Mutating a minibinder against a Sphingomonas response regulator

The target is a response regulator, or possibly one domain of it, from an unclassified Sphingomonas: MHALIIENQFLIATHVEDCLRDLRYKSFDVVETQEASIAAAEEHCPDLITADHKLALGTGVDAIHAICADRNIPFVLITCYPKEVERELPDAKILAKPISSDALSDAVREAVAAVGKTSGSQHADI

Starting binder: SASQRSFLIQVQSARKRPLNEKQANAVLSETEDFFYEEFPNDLPLDLLDRIEEARKLGAKEKIRQVYVFMSFVENFLKEALA

Co-folded model of the target and the binder:
Amino acid sequence: MHALIIENQFLIATHVEDCLRDLRYKSFDVVETQEASIAAAEEHCPDLITADHKLALGTGVDAIHAICADRNIPFVLITCYPKEVERELPDAKILAKPISSDALSDAVREAVAAVGKTSGSQHADI
Amino acid sequence: SASQRSFLIQVQSARKRPLNEKQANAVLSETEDFFYEEFPNDLPLDLLDRIEEARKLGAKEKIRQVYVFMSFVENFLKEALA
């Protein structure tokens, strides 16, 4: 399984990647910008996305909207400002910084389970 | 603190990986920011000095010294969290 990690802080990205390896993700793209995330997802469609909301260029929410426009990919948002993100993506699984390995693992399992039960609802609500 | 525990895990994860020079520089900068954020009244001046010395090095020696530096940061945080 392939994960896309959208994070501009290297140390956070290494922690996230190690946690996802323990959850049996075997390959990773790590990108720092909204544009790079879209390009990476086009080259290798991920089975999971983790995204920081504040990126070097753009936002994690905008990256997820673009990547998941016509695909139902589980995602977790990681942010210092969860209330602002909840307004933009009210059904999203959101983690507040600072993160822990257990909280991240639980969030990933919940995001994956939600897509399995409600395929198409995460990115196509009209 | 939860921030200090989270950063300890981040450093432990990074120590297990091959680093290039860009990543070594990121470790130095992100750790410096962390020290100013979390220890503003008791800055670890010896570790801050190590950051500045490492920045002056060429890529191969910098990467080697950043691995040594991360080991010192890990020990510092373990003591702060004890």

Every structure and outcome here is a computed prediction, and nothing has been measured.

Problem: The first trial mutates the binder with Phe7Met, Ser13Gly and Glu30Phe. Phe7 rests on target Leu11, Ser13 hydrogen-bonds to target Asp18, and Glu30 to the backbone of target Phe10 and Leu11. How does it compare with the start?

Solution: It underperforms badly in silico, with no reliable binding geometry. Neither glycine nor phenylalanine can make those side-chain hydrogen bonds, which may explain the loss.

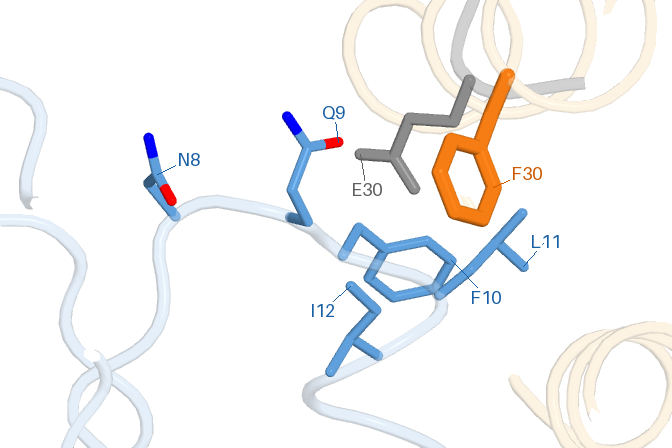
Glu30Phe near target Phe10 and Leu11, with the old side chain gray, the new one orange and target residues blue. Only one of the repeated predictions is pictured each time, with dashes for its possible hydrogen bonds; the discussion ignores those that don't recur across predictions.

Problem: Binder Arg17 forms salt bridges with target Glu17 and Asp18, Lys22 pairs with target Glu32, and Thr31 grazes target Leu11. What do Arg17Glu, Lys22Arg and Thr31Glu do?

Solution: They are predicted to weaken binding greatly, and the binder's placement becomes uncertain. An acid facing two target acids is a likely cause.

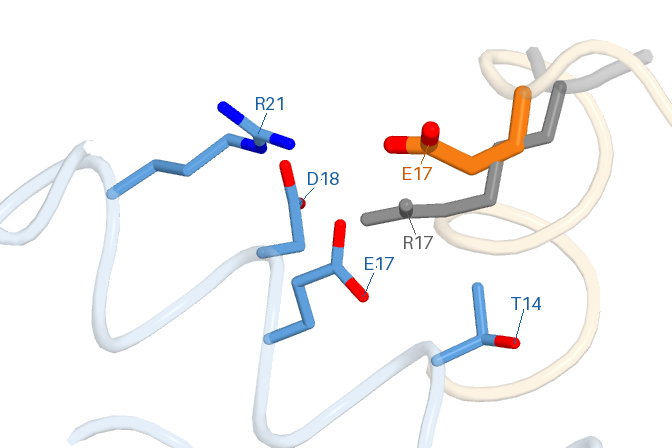
Arg17Glu near target Glu17 and Asp18.

Problem: Binder Ile9 lies against target His15, while Pro18 and Ser29 make no lasting contact. How do Ile9Val, Pro18Lys and Ser29Asp fare?

Solution: The variant outperforms the start in silico and becomes the current lead, carrying all three mutations forward. Val9 still meets target His15 and the other two remain uninvolved, so contacts do not explain the gain.

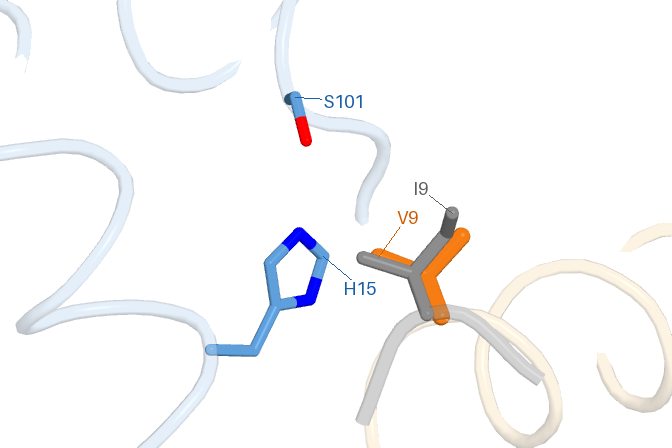
Ile9Val beside target His15.

Problem: Binder Ser6 hydrogen-bonds to the backbone of target Ile99, Gln10 lies across target Leu11, Ile12 and His15, and Gln23 meets target Phe10. What follows from Ser6Ile, Gln10Pro and Gln23Met?

Solution: Predicted binding is much weaker. Met23 keeps its contact, but Ile6 trades the hydrogen bond for packing on target Pro98, and Pro10 reaches only target Leu11. Binder Lys16 loses its salt bridge to target Asp18. Proline may distort the first helix.

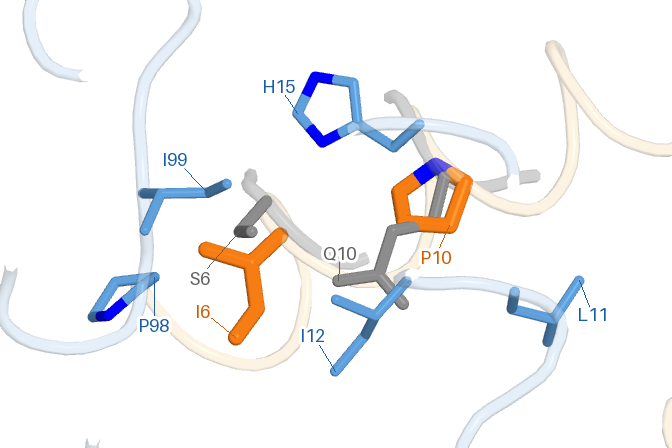
Gln10Pro and Ser6Ile near target Leu11, Ile12 and Pro98.

Problem: Binder Ala2 brushes target Pro98, while Ser13 and Glu30 make the hydrogen bonds described earlier. Do Ala2Tyr, Ser13Glu and Glu30Thr help or hurt?

Solution: The design falls far below the current lead in silico, without a dependable docked position. Glu13 could repel target Asp18, and Thr30 may be too short to reach the target backbone.

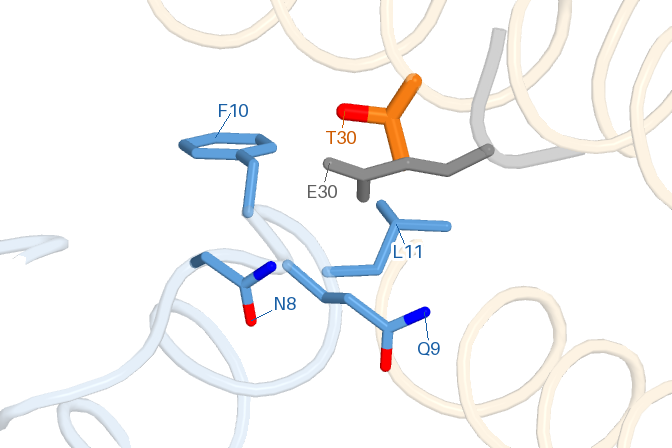
Glu30Thr near target Phe10 and Leu11.

Problem: Binder Ser6 bonds to target Ile99, Ala14 skims target Phe10, Leu11 and Thr14, and Lys22 now only grazes target Glu32. What about Ser6Thr, Ala14Gly and Lys22Gln?

Solution: These are predicted to weaken binding sharply. Thr6 leans on target Pro98 without the hydrogen bond, and Gln22 has no steady partner. Binder Arg17 replaces Ala26 against target Phe10. Gly14 may also loosen the helix.

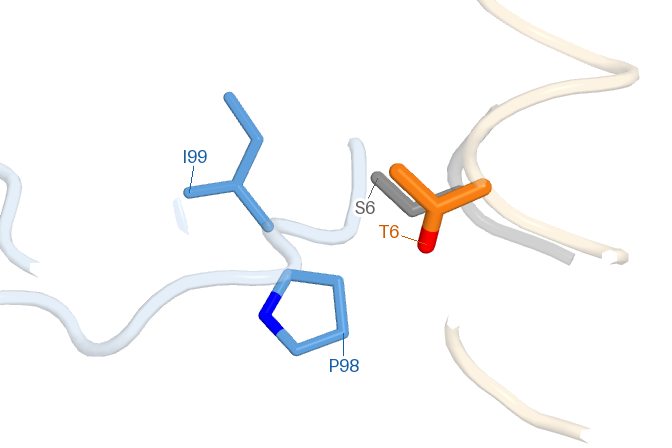
Ser6Thr beside target Pro98 and Ile99.

Problem: Binder Ser6 bonds to target Ile99, Phe7 covers target Leu11, and Ala14 makes only glancing contacts. How do Ser6Phe, Phe7Arg and Ala14Thr perform?

Solution: They underperform by a wide margin in silico. Phe6 reaches target Pro98, Ile99 and Ser100, and Thr14 presses on target Phe10 and Leu11. However, binder Ser13 leaves target Thr14, and Lys16 loses its salt bridge. Charged Arg7 may be a poor cover for hydrophobic target Leu11.

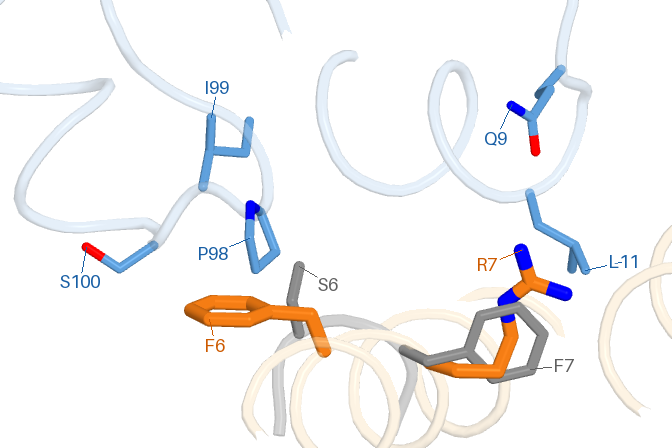
Ser6Phe and Phe7Arg near target Leu11, Pro98 and Ile99.

Problem: Binder Arg17 pairs with target Glu17 and Asp18 but sits near target Arg21, a like charge. Leu19 and Glu30 both contact target Phe10. What happens with Arg17Tyr, Leu19Phe and Glu30Ser?

Solution: Binding is predicted to weaken greatly, and no trustworthy arrangement emerges. Losing the salt bridges and glutamate's reach probably outweighs any relief from repulsion.

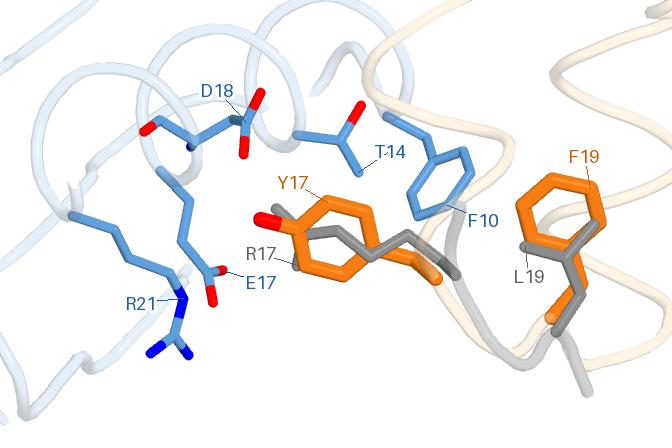
Arg17Tyr and Leu19Phe near target Phe10, Glu17 and Asp18.

Problem: Binder Val9 sits on target His15, while Ala14 and Lys22 touch the target only lightly. Where do Val9Pro, Ala14Val and Lys22Met leave the design?

Solution: It underperforms in silico. Pro9 retains the histidine contact, which binder Ser13 joins, Val14 fits against target Phe10, Leu11 and Thr14, and Met22 is unengaged. Binder Ser6 loses its hydrogen bond, perhaps because proline disturbs the helix.

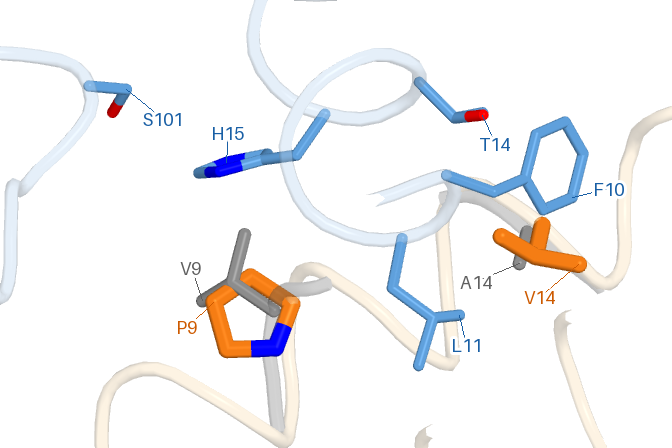
Ala14Val and Val9Pro near target Phe10, Leu11 and His15.

Problem: Binder Ser13 touches target Thr14 and bonds to target Asp18, whereas Arg15 and Phe72 have no steady target partner. What is the effect of Ser13Lys, Arg15Lys and Phe72Asp?

Solution: The set is predicted to weaken binding substantially. Lys13 contacts target His15 and bridges to target Asp18, but binder Lys16 loses its own bridge there. The two lysines may compete for one acid.

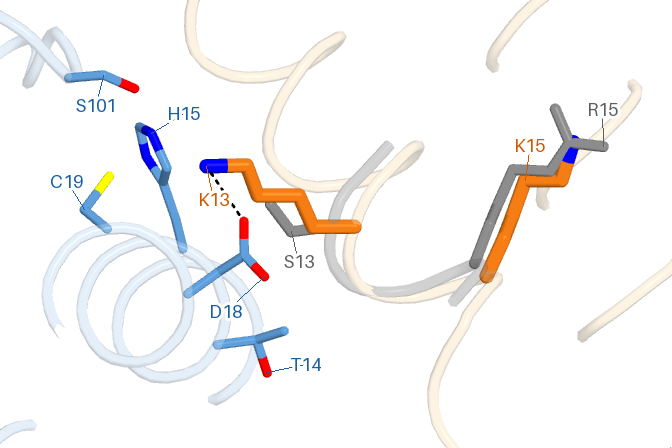
Ser13Lys and Arg15Lys near target His15 and Asp18.

Problem: Binder Ala2 brushes target Pro98, Val9 meets target His15, and Gln23 meets target Phe10. What comes of Ala2Leu, Val9Ile and Gln23Asn?

Solution: The variant roughly ties in silico, and the current lead stays. Ile9 and Asn23 keep the same partners. Leu2 settles on target Pro98 while binder Ala26 leaves target Phe10, changes that may cancel out.

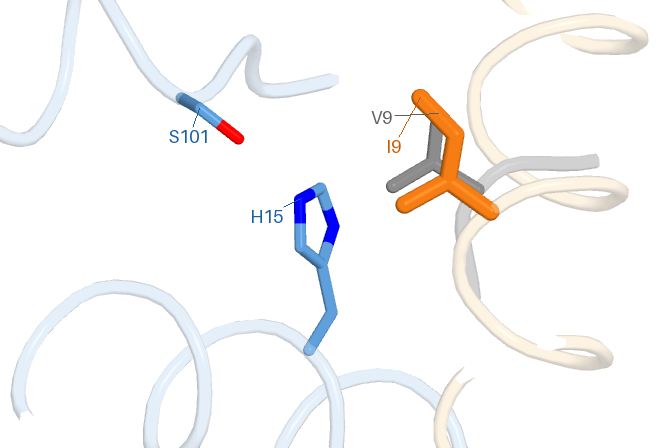
Val9Ile beside target His15.

Problem: Binder Ser3 only grazes target Pro98, and Gln4 and Ser71 lack steady contacts. How do Ser3Trp, Gln4Lys and Ser71Ala compare?

Solution: They are predicted to strengthen binding, and all three enter the current lead. Trp3 spreads over target Cys80, Lys97 and Pro98, while the other two stay uninvolved. The broad ring is the likeliest contributor, though it is not tested alone.

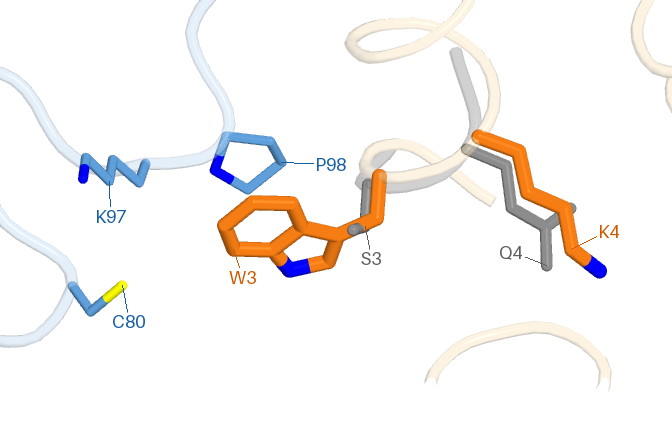
Ser3Trp and Gln4Lys near target Cys80, Lys97 and Pro98.

Problem: In this lead, binder Ser6 bonds to target Ile99, Gln10 rests on target Leu11 and Ile12, and Lys22 bridges to target Glu32. What do Ser6Thr, Gln10Lys and Lys22Tyr bring?

Solution: The result underperforms heavily in silico. Thr6 again exchanges the hydrogen bond for contact with target Pro98, and Tyr22 swaps the salt bridge for a hydrogen bond. Lys10 adds target His15, but its charge may sit poorly beside hydrophobic residues.

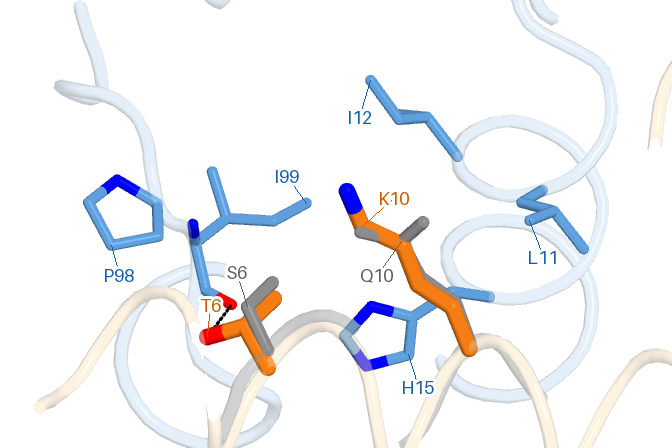
Gln10Lys and Ser6Thr near target Leu11, Ile12 and Pro98.

Problem: Binder Gln10 and Lys22 keep those contacts, and Gln23 lies on target Phe10. How do Gln10Tyr, Lys22Glu and Gln23Leu turn out?

Solution: A large loss of binding is predicted. Leu23 holds its contact and Tyr10 adds target His15, but Glu22 disengages and binder Lys16 loses its salt bridge. Tyrosine's bulk may shift the helix, and Glu22 may repel target Glu32.

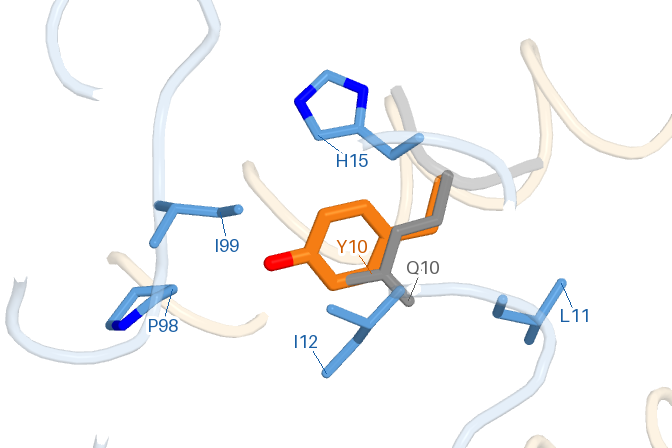
Gln10Tyr near target Leu11, Ile12 and His15.

Problem: Binder Leu19, Gln23 and Val27 all surround target Phe10. What happens with Leu19Ile, Gln23Ile and Val27Ala?

Solution: The design underperforms in silico. Ile23 stays against target Phe10, but Ile19 only skims it, and binder Ala26 and Ala27 lose touch with it. Binder Gln10 gains a backbone hydrogen bond to target Thr14, while Trp3 leaves target Cys80. A looser pocket around the phenyl ring is the probable cost.

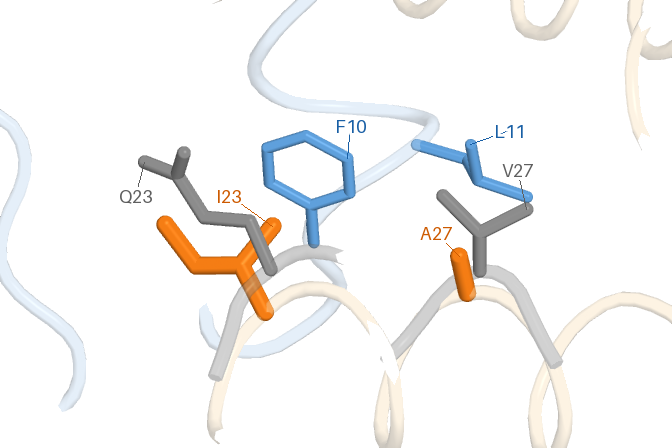
Val27Ala and Gln23Ile near target Phe10 and Leu11.

Problem: Binder Ser6 bonds to the backbone of target Ile99, while Glu37 and Phe72 make no lasting target contact. What do Ser6Phe, Glu37Arg and Phe72Ser do?

Solution: The variant outperforms the current lead in silico, and all three mutations are kept. Phe6 nestles against target Ile12, Pro98 and Ile99, and binder Ser13 gains packing and a hydrogen bond with target His15. Arg37 and Ser72 remain uninvolved. Hydrophobic packing plausibly repays the lost bond. The earlier setback with Ser6Phe may therefore reflect its companion mutations or the absence of Trp3.

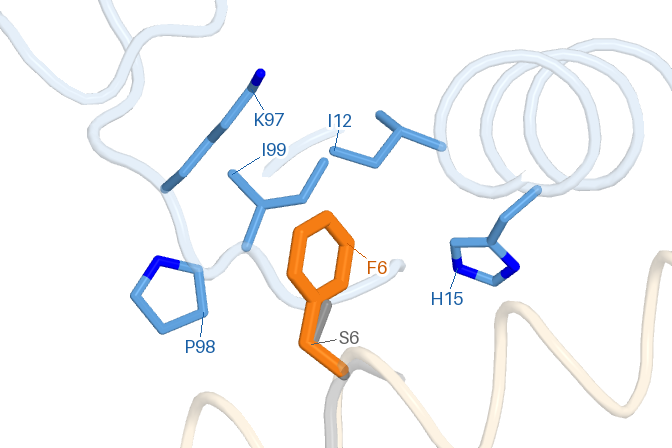
Ser6Phe near target Ile12, Pro98 and Ile99.

This last lead is the best overall, far outperforming the start in silico with a confidently modelled interface: SAWKRFFLVQVQSARKRKLNEKQANAVLDETEDFFYREFPNDLPLDLLDRIEEARKLGAKEKIRQVYVFMASVENFLKEALA

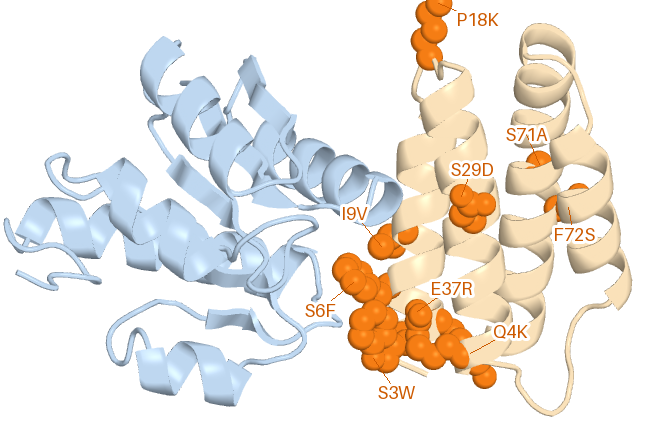
The final complex, with the target pale blue, the binder pale orange and side chains that differ from the start as orange spheres.

The predictions favor a binder that covers this target's hydrophobic patches while keeping a few polar anchors. Aromatic rings at binder positions 3 and 6 suit the area around target Pro98. Binder Phe7 and uncharged Gln10 cover target Leu11, and valine or isoleucine at position 9 meets target His15. Binder Leu19, Gln23, Ala26 and Val27 enclose target Phe10, with asparagine apparently tolerated at 23.

Among polar residues, the predictions favor binder Glu30 reaching the backbone of target Phe10 and Leu11, small Ser13 bonding to target His15 and Asp18, and positive Lys16 and Arg17 facing target Asp18 and Glu17. They disfavor designs with proline or glycine in the first helix, acids facing the target's acids, or a thinner pocket around target Phe10. Because mutations always come in threes, each preference for a single position remains an inference.